Side-chain substitutions in a minibinder against a DUF5615 protein

The target is a bacterial DUF5615 domain-containing protein, or one domain of it: MKLLLDHNLSPKLVSRLADLYPGSSHVYLLGLETADDRAVWEYARQGGYTVVSKDSDYNDLSVLLGFPPKLVWIRRGNCSVREIEAILRVHHAEVASFLENPESGMLILL

The starting design is a minibinder of 80 residues: GIQYYLKPKPDGLVMILKGGNATVTLFLSLEIKFTISVNGRVVREIPISEEVTKENYRKIMADLFRKYYDEMIEALEENQ

This is the structural model for those sequences.
Amino acid sequence: MKLLLDHNLSPKLVSRLADLYPGSSHVYLLGLETADDRAVWEYARQGGYTVVSKDSDYNDLSVLLGFPPKLVWIRRGNCSVREIEAILRVHHAEVASFLENPESGMLILL
Amino acid sequence: GIQYYLKPKPDGLVMILKGGNATVTLFLSLEIKFTISVNGRVVREIPISEEVTKENYRKIMADLFRKYYDEMIEALEENQ
């Protein structure tokens, strides 16, 4: 399960989650920091990434363009890097199950 | 978490949100109406002011999902 973290998440999460989410990356690490949301979405589709975001910007793309890529939307308000890491660790089995579901395109973690 | 499903139908577009033991269904009809159902019971019926076509219904659904998101999450939580 490899994640593509958007600019609203810390790139430090890539190394902090490498044990459970190997091969993950971040828009800053891929040189996508100035790309529009559609370009990031297409990069994730072609690269086999799951997009992870804290905001609603990718929700419209998921509905409009469909999946893949799949989207994990973390809707938790103000969260530290440690809190985001904890959420993705606690929900790792749920994320794995979601990614195996061919009919579901978005997982919302509250 | 909550998982969403997006299903084209001959008469419109269906979005389904599943959370725990509850289900919210959004139906966007080609007949210019939008419904929200909770566990199979219609709780909202809203006329759509623009013509709904297969060319635009994903865009309209995206807007409606954003507009009614908080209401739908509340419904999932209250109907466990």
């Amino acid at each position: 399960m490899k994640l593509l973290l958007d600019h609203n998440l810390s790139p430090k999460l890539v190394s902090r989650l490498a044990d459970l989410y190997p091969g993950s990356s971040h828009v800053y690490l891929l040189g996508l920091e100035t790309a529009d949301d559609r370009a990031v979405w297409e990069y994730a589709r072609q690269g086999g990434y799951t997009v992870v975001s804290k905001d609603s910007d990718y929700n419209d793309l998921s509905v409009l363009l469909g999946f893949p890529p799949k989207l994990v939307w973390i809707r938790r308000g103000n969260c530290s890097v440690r809190e985001i890491e904890a959420i993705l660790r606690v929900h790792h089995a749920e994320v794995a199950s979601f990614l195996e579901n061919p009919e579901s395109g978005m997982l919302i973690l509250l | 978490g909550i998982q969403y499903y997006l299903k084209p139908k001959p008469d419109g577009l269906v979005m389904i949100l599943k959370g725990g033991n509850a289900t919210v269904t959004l139906f966007l009809s080609l007949e210019i109406k939008f419904t929200i159902s909770v566990n199979g019971r219609v709780v909202r019926e809203i006329p759509i002011s623009e013509e709904v076509t297969k060319e635009n219904y994903r865009k309209i659904m995206a807007d409606l999902f954003r507009k009614y998101y908080d209401e739908m999450i509340e419904a999932l939580e209250e109907n466990q």

In the starting model, the binder's first strand pairs through backbone hydrogen bonds with the target strand running from Gly105 to Ile108. The binder's helix lies against a target helix bearing Asn59, Asp60, Val63 and Leu64, and reaches on to target Trp73 and Arg75. All structures and binding effects described here are inferred by computation, not observed in experiments. Each mutant is made from and compared with the template, meaning the best design so far.

(1) Ile2 to Arg alters a first-strand residue that pairs with the backbone of target Ile108 and packs against it. The substitution is predicted to be damaging. Arginine keeps the pairing but lies against target Leu110 instead, and binder Tyr5 loses its hydrogen bond to target Asn101. The nonpolar contact between the two isoleucines probably adds something that backbone pairing cannot supply.

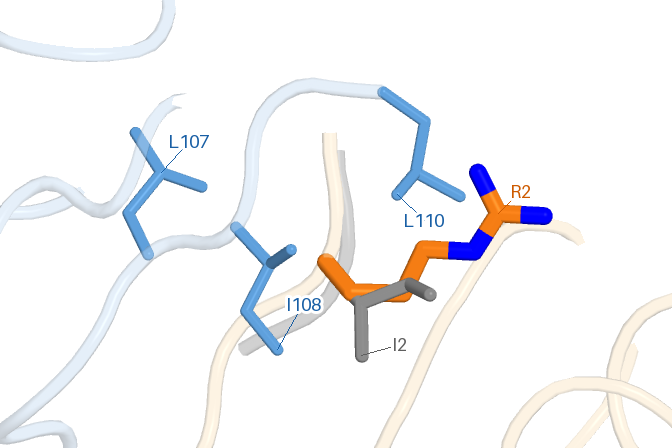
Ile2 to Arg is shown with the old side chain in gray, the new one in orange, and target Leu107, Ile108 and Leu110 in blue. Only one of the repeated predictions is pictured each time, with dashes for its possible hydrogen bonds; a bond that most other predictions lack is treated as absent in the text.

(2) Gly1 to Arg adds a side chain at the binder's amino terminus, where the backbone hydrogen-bonds to target Glu94. The predicted effect is damaging. The bond disappears, and arginine only grazes target His91, Glu94 and Leu107 to Leu109. Binder Gln3 gains contact with target Leu107, apparently too little to compensate.

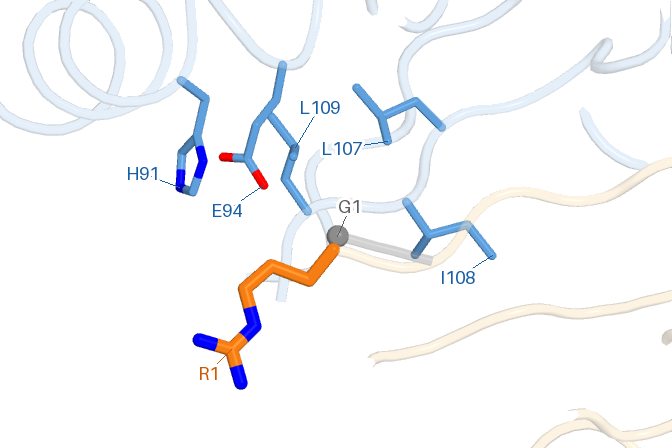
Gly1 to Arg appears with target His91, Glu94, Leu107, Ile108 and Leu109.

(3) Ala62 to Asp changes a helix residue that rests on target Asp60 and Val63. On this template it is predicted to be damaging. The mutant cannot be placed reliably on the target, so its contacts offer no explanation.

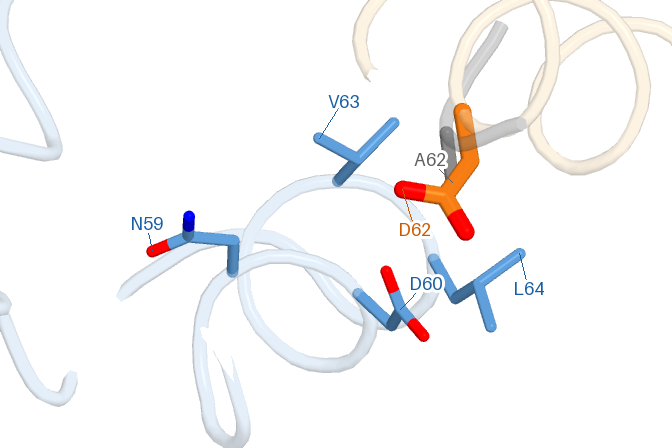
Ala62 to Asp is drawn with target Asn59, Asp60, Val63 and Leu64.

(4) Tyr5 to Trp enlarges a first-strand ring that hydrogen-bonds to target Asn101 and lies on target Glu103 and Ser104. The calculation finds the change damaging. No dependable bound structure emerges, leaving the lost hydroxyl and the added bulk as conjectural causes.

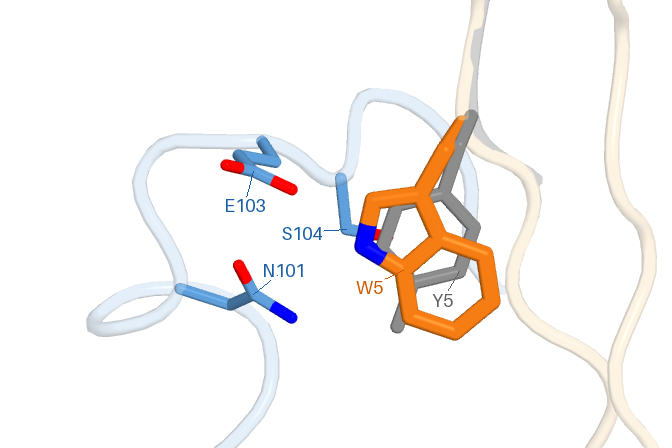
Tyr5 to Trp is shown beside target Asn101, Glu103 and Ser104.

(5) Ile32 to Arg puts a charge on the fourth strand, at a position with no persistent target contact. It is predicted to be strongly advantageous, and this mutant becomes the template. Arginine makes no lasting contact either, although binder Gln3 gains a hydrogen bond to target Asn101. An indirect effect on the binder's fold is possible, but the contacts do not account for so large a gain.

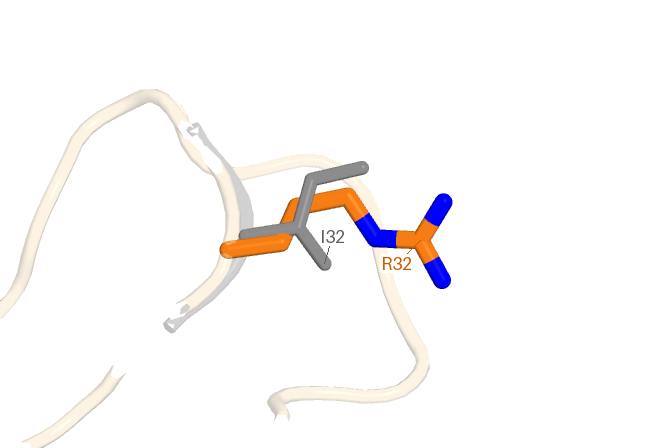
Ile32 to Arg is shown with no target residue near enough to draw.

(6) Tyr69 to Val shrinks a helix residue that packs against target Trp73, Arg75 and Ile108. Predicted to be advantageous, it joins Arg32 in the template. Valine retains only the contact with target Trp73, while binder Ile73, one turn along, now meets target Arg75 and Leu110. Removing the ring may let this end of the helix settle against the target.

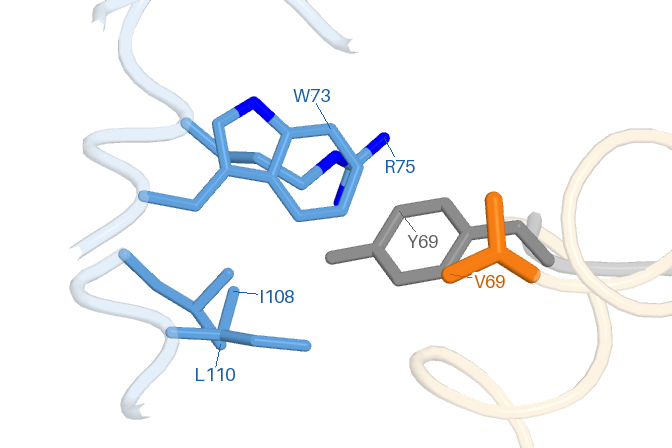
Tyr69 to Val appears with target Trp73, Arg75, Ile108 and Leu110.

(7) Lys7 to Arg exchanges positive side chains on the first strand, where the template's lysine forms a salt bridge with target Glu103. The exchange is predicted to be tolerated, without gain, so the template stands. Arginine finds no stable partner on the target, suggesting that the bridge contributes little.

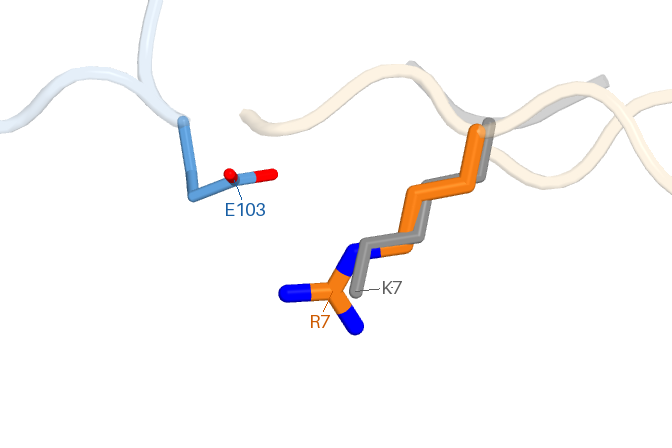
Lys7 to Arg is drawn with target Glu103.

(8) Lys7 to Leu removes the charge that pairs with target Glu103. Predicted binding is essentially unchanged. Leucine does not engage the target, which again points to a dispensable bridge. Surface ion pairs often yield little because water solvates the separate charges well.

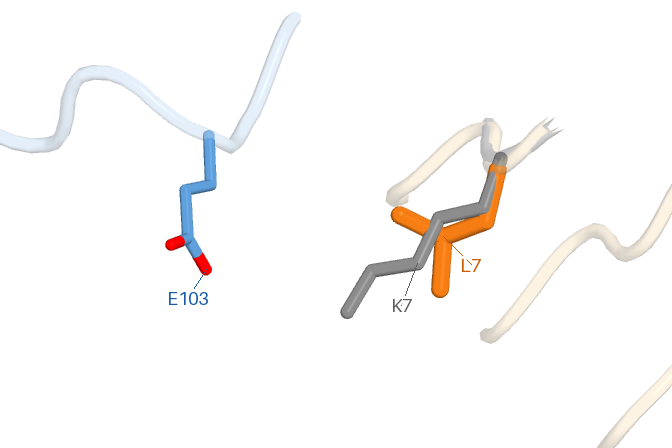
Lys7 to Leu is drawn with target Glu103.

(9) Phe65 to Ile replaces a ring on the helix that lies against target Asn59 and Met106. This is predicted to be damaging. Isoleucine loses both contacts and merely brushes target Val63, from which Met15 of the binder's second strand also separates. The shorter, branched side chain probably cannot fill the space between the target's helix and strand.

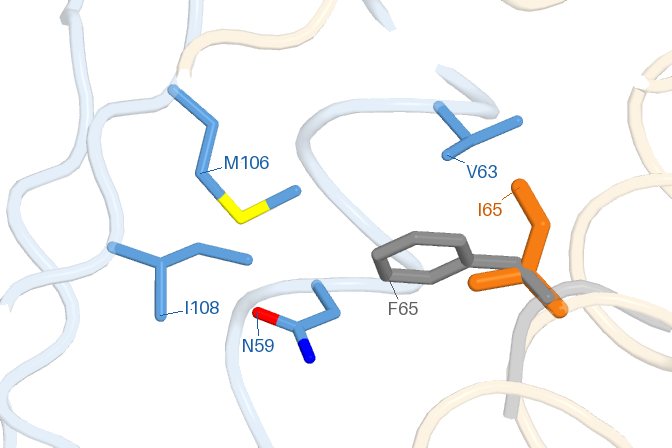
Phe65 to Ile is shown with target Asn59, Val63, Met106 and Ile108.

(10) Glu77 to Val makes a residue near the end of the helix nonpolar, where it just reaches target Leu110. The prediction is neutral. Valine's contact with that leucine is equally faint, presumably too faint to reward hydrophobicity.

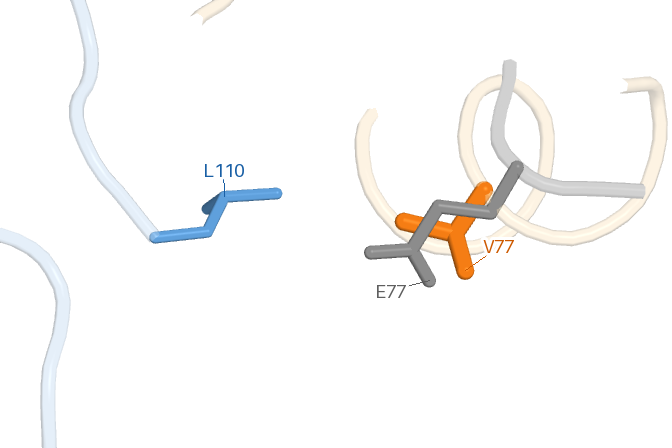
Glu77 to Val appears with target Leu110.

(11) Gln3 to Ser shortens a first-strand residue that packs against target Phe98 and Ser104 and hydrogen-bonds to target Asn101 and Ser104. The computed result is damaging. Serine loses these bonds and only skims target Ser104, Met106 and Leu107. Polarity alone seems insufficient without glutamine's reach.

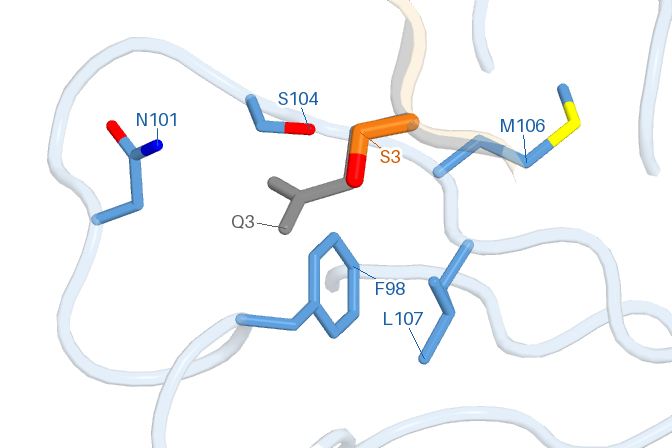
Gln3 to Ser is drawn with target Phe98, Asn101, Ser104, Met106 and Leu107.

(12) Glu77 to Asp keeps the charge but shortens the side chain that lightly touches target Leu110. It is predicted to be tolerated. Aspartate has no sustained target contact, consistent with a position at the margin of the interface.

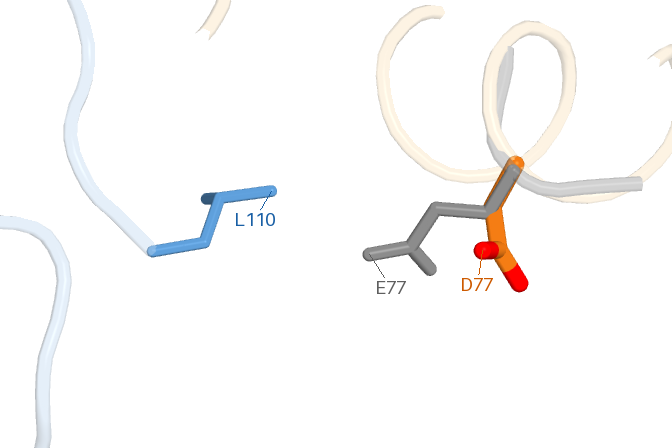
Glu77 to Asp appears with target Leu110.

(13) Ala62 to Ile adds bulk where the helix meets target Asp60 and Val63. Little change in binding is predicted. Isoleucine keeps both contacts, but binder Tyr4 loses a hydrogen bond to the backbone of target Ser62, and binder Phe65 leaves target Met106. Any benefit from the larger surface may be offset by these losses.

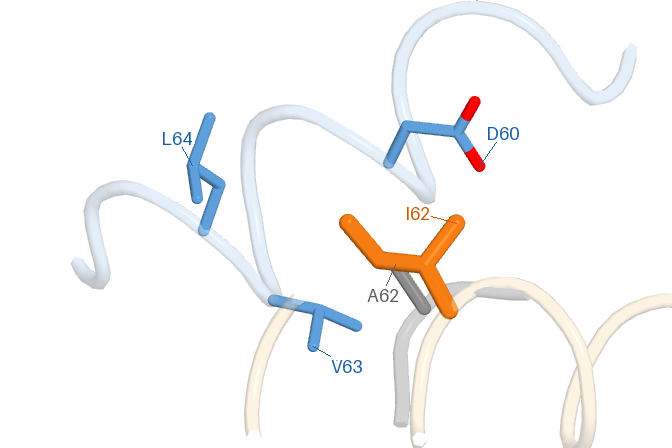
Ala62 to Ile is shown with target Asp60, Val63 and Leu64.

(14) Ala62 to Asp replaces the same methyl against target Asp60 and Val63, now in a template carrying Arg32 and Val69. Here it is predicted to be tolerated, though it is not retained. Aspartate packs against both target residues despite the like charge of Asp60, while binder Tyr4 loses its hydrogen bonds to target Ser62 and its packing against target Gly105. The contrast with mutant 3 suggests that the cost of this substitution depends on the rest of the binder.

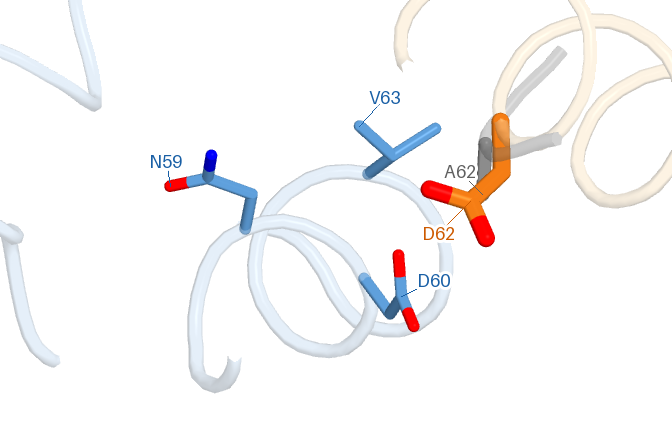
Ala62 to Asp is shown with target Asn59, Asp60 and Val63.

(15) Asp70 to Thr neutralizes a helix residue that forms a salt bridge with target Arg75. The predicted effect is negligible. Threonine hydrogen-bonds to the same arginine, so a full charge appears unnecessary.

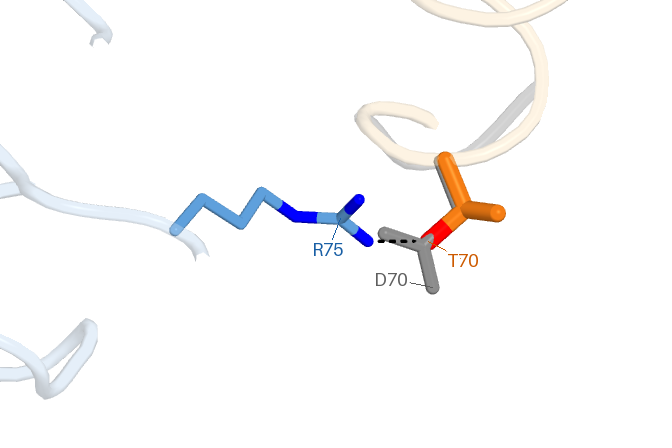
Asp70 to Thr is drawn with target Arg75.

(16) Pro47 to Glu changes a fifth-strand residue that has no regular contact with the target. The substitution is predicted to be tolerated. Glutamate also stays out of the interface, which probably explains the indifference.

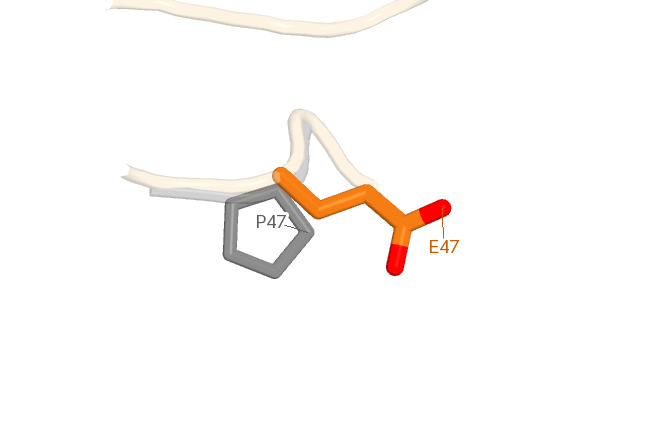
Pro47 to Glu appears without target residues, none being close enough to draw.

(17) Asp70 to Gln puts a longer, neutral amide in place of the carboxylate paired with target Arg75. Computed binding stays about level. Like threonine, glutamine hydrogen-bonds to the arginine, suggesting latitude in length as well as charge.

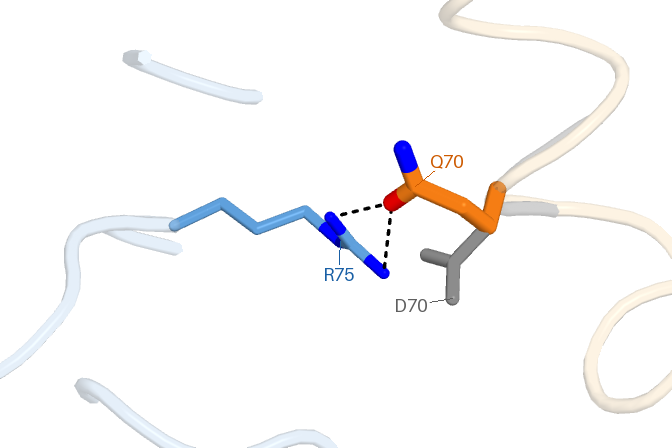
Asp70 to Gln is drawn with target Arg75.

(18) Tyr4 to Val alters the middle of the paired strand, where tyrosine hydrogen-bonds to target Ser62 and the backbone of target Val63, and packs against target Val63, Gly105 and Met106. The change is predicted to be advantageous and enters the template. Valine gives up the bonds to the target helix but preserves the backbone bonds to target Ser104, Gly105 and Met106, and packs against target Met106 and Ile108. Its preference for strands and its compact nonpolar fit plausibly outweigh the lost contacts.

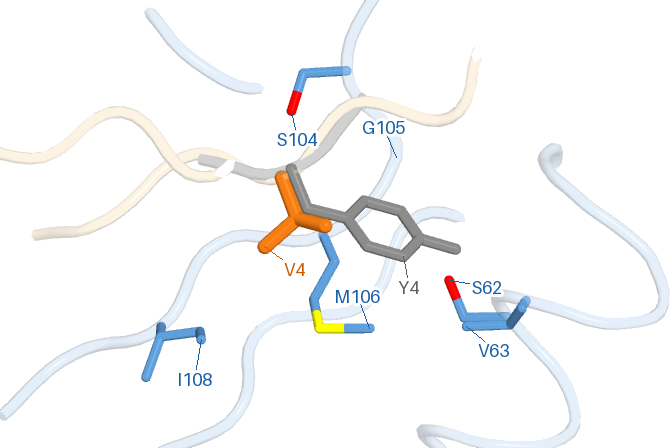
Tyr4 to Val is shown with target Ser62, Val63, Ser104, Gly105, Met106 and Ile108.

(19) Asp70 to Val places a nonpolar side chain at the salt bridge with target Arg75. It is predicted to be tolerated, leaving the template as it is. Valine scarcely reaches the arginine, while binder Arg66 gains a salt bridge with target Asp57. Either the new pair compensates or the original one matters little.

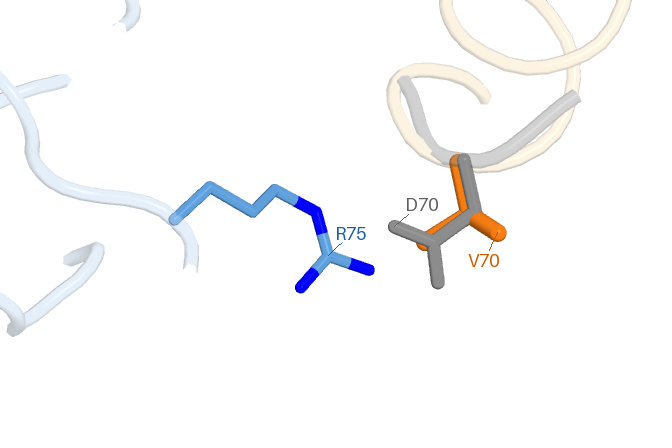
Asp70 to Val is drawn with target Arg75.

The best design overall is mutant 18, which combines Ile32 to Arg, Tyr69 to Val and Tyr4 to Val. Its interface is modelled with confidence, and it is predicted to be far better than the start.

Its sequence is: GIQVYLKPKPDGLVMILKGGNATVTLFLSLERKFTISVNGRVVREIPISEEVTKENYRKIMADLFRKYVDEMIEALEENQ

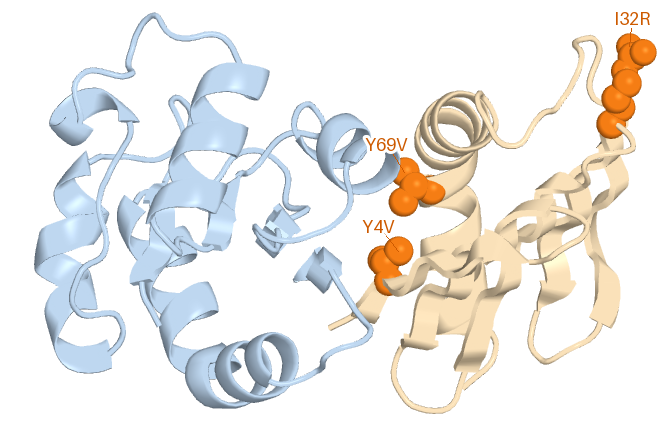
The final complex is shown with the target in pale blue, the binder in pale orange, and the side chains that differ from the start as orange spheres.

Against this target, the predictions favor a binder strand paired with the target's Gly105 to Ile108 segment. Branched nonpolar residues at binder positions 2 and 4 together cover target Met106 and Ile108, while Gln3 and Tyr5 reach target Asn101 and Ser104. On the binder's helix, the predictions favor the ring of Phe65 and a compact valine at position 69 against target Trp73. Binder Met15, Met61 and Ala62 cover target Val63, and binder Arg66 pairs with target Asp60, although of these only position 62 is varied. Away from the interface, Arg32 is strongly favored for reasons that remain unclear.

Binder positions 7, 47, 70 and 77 accept every substitution tried, and aspartate at 62 is a risk that depends on the template. The changes predicted to be worth avoiding are arginine at position 1 or 2, serine at 3, tryptophan at 5 and isoleucine at 65.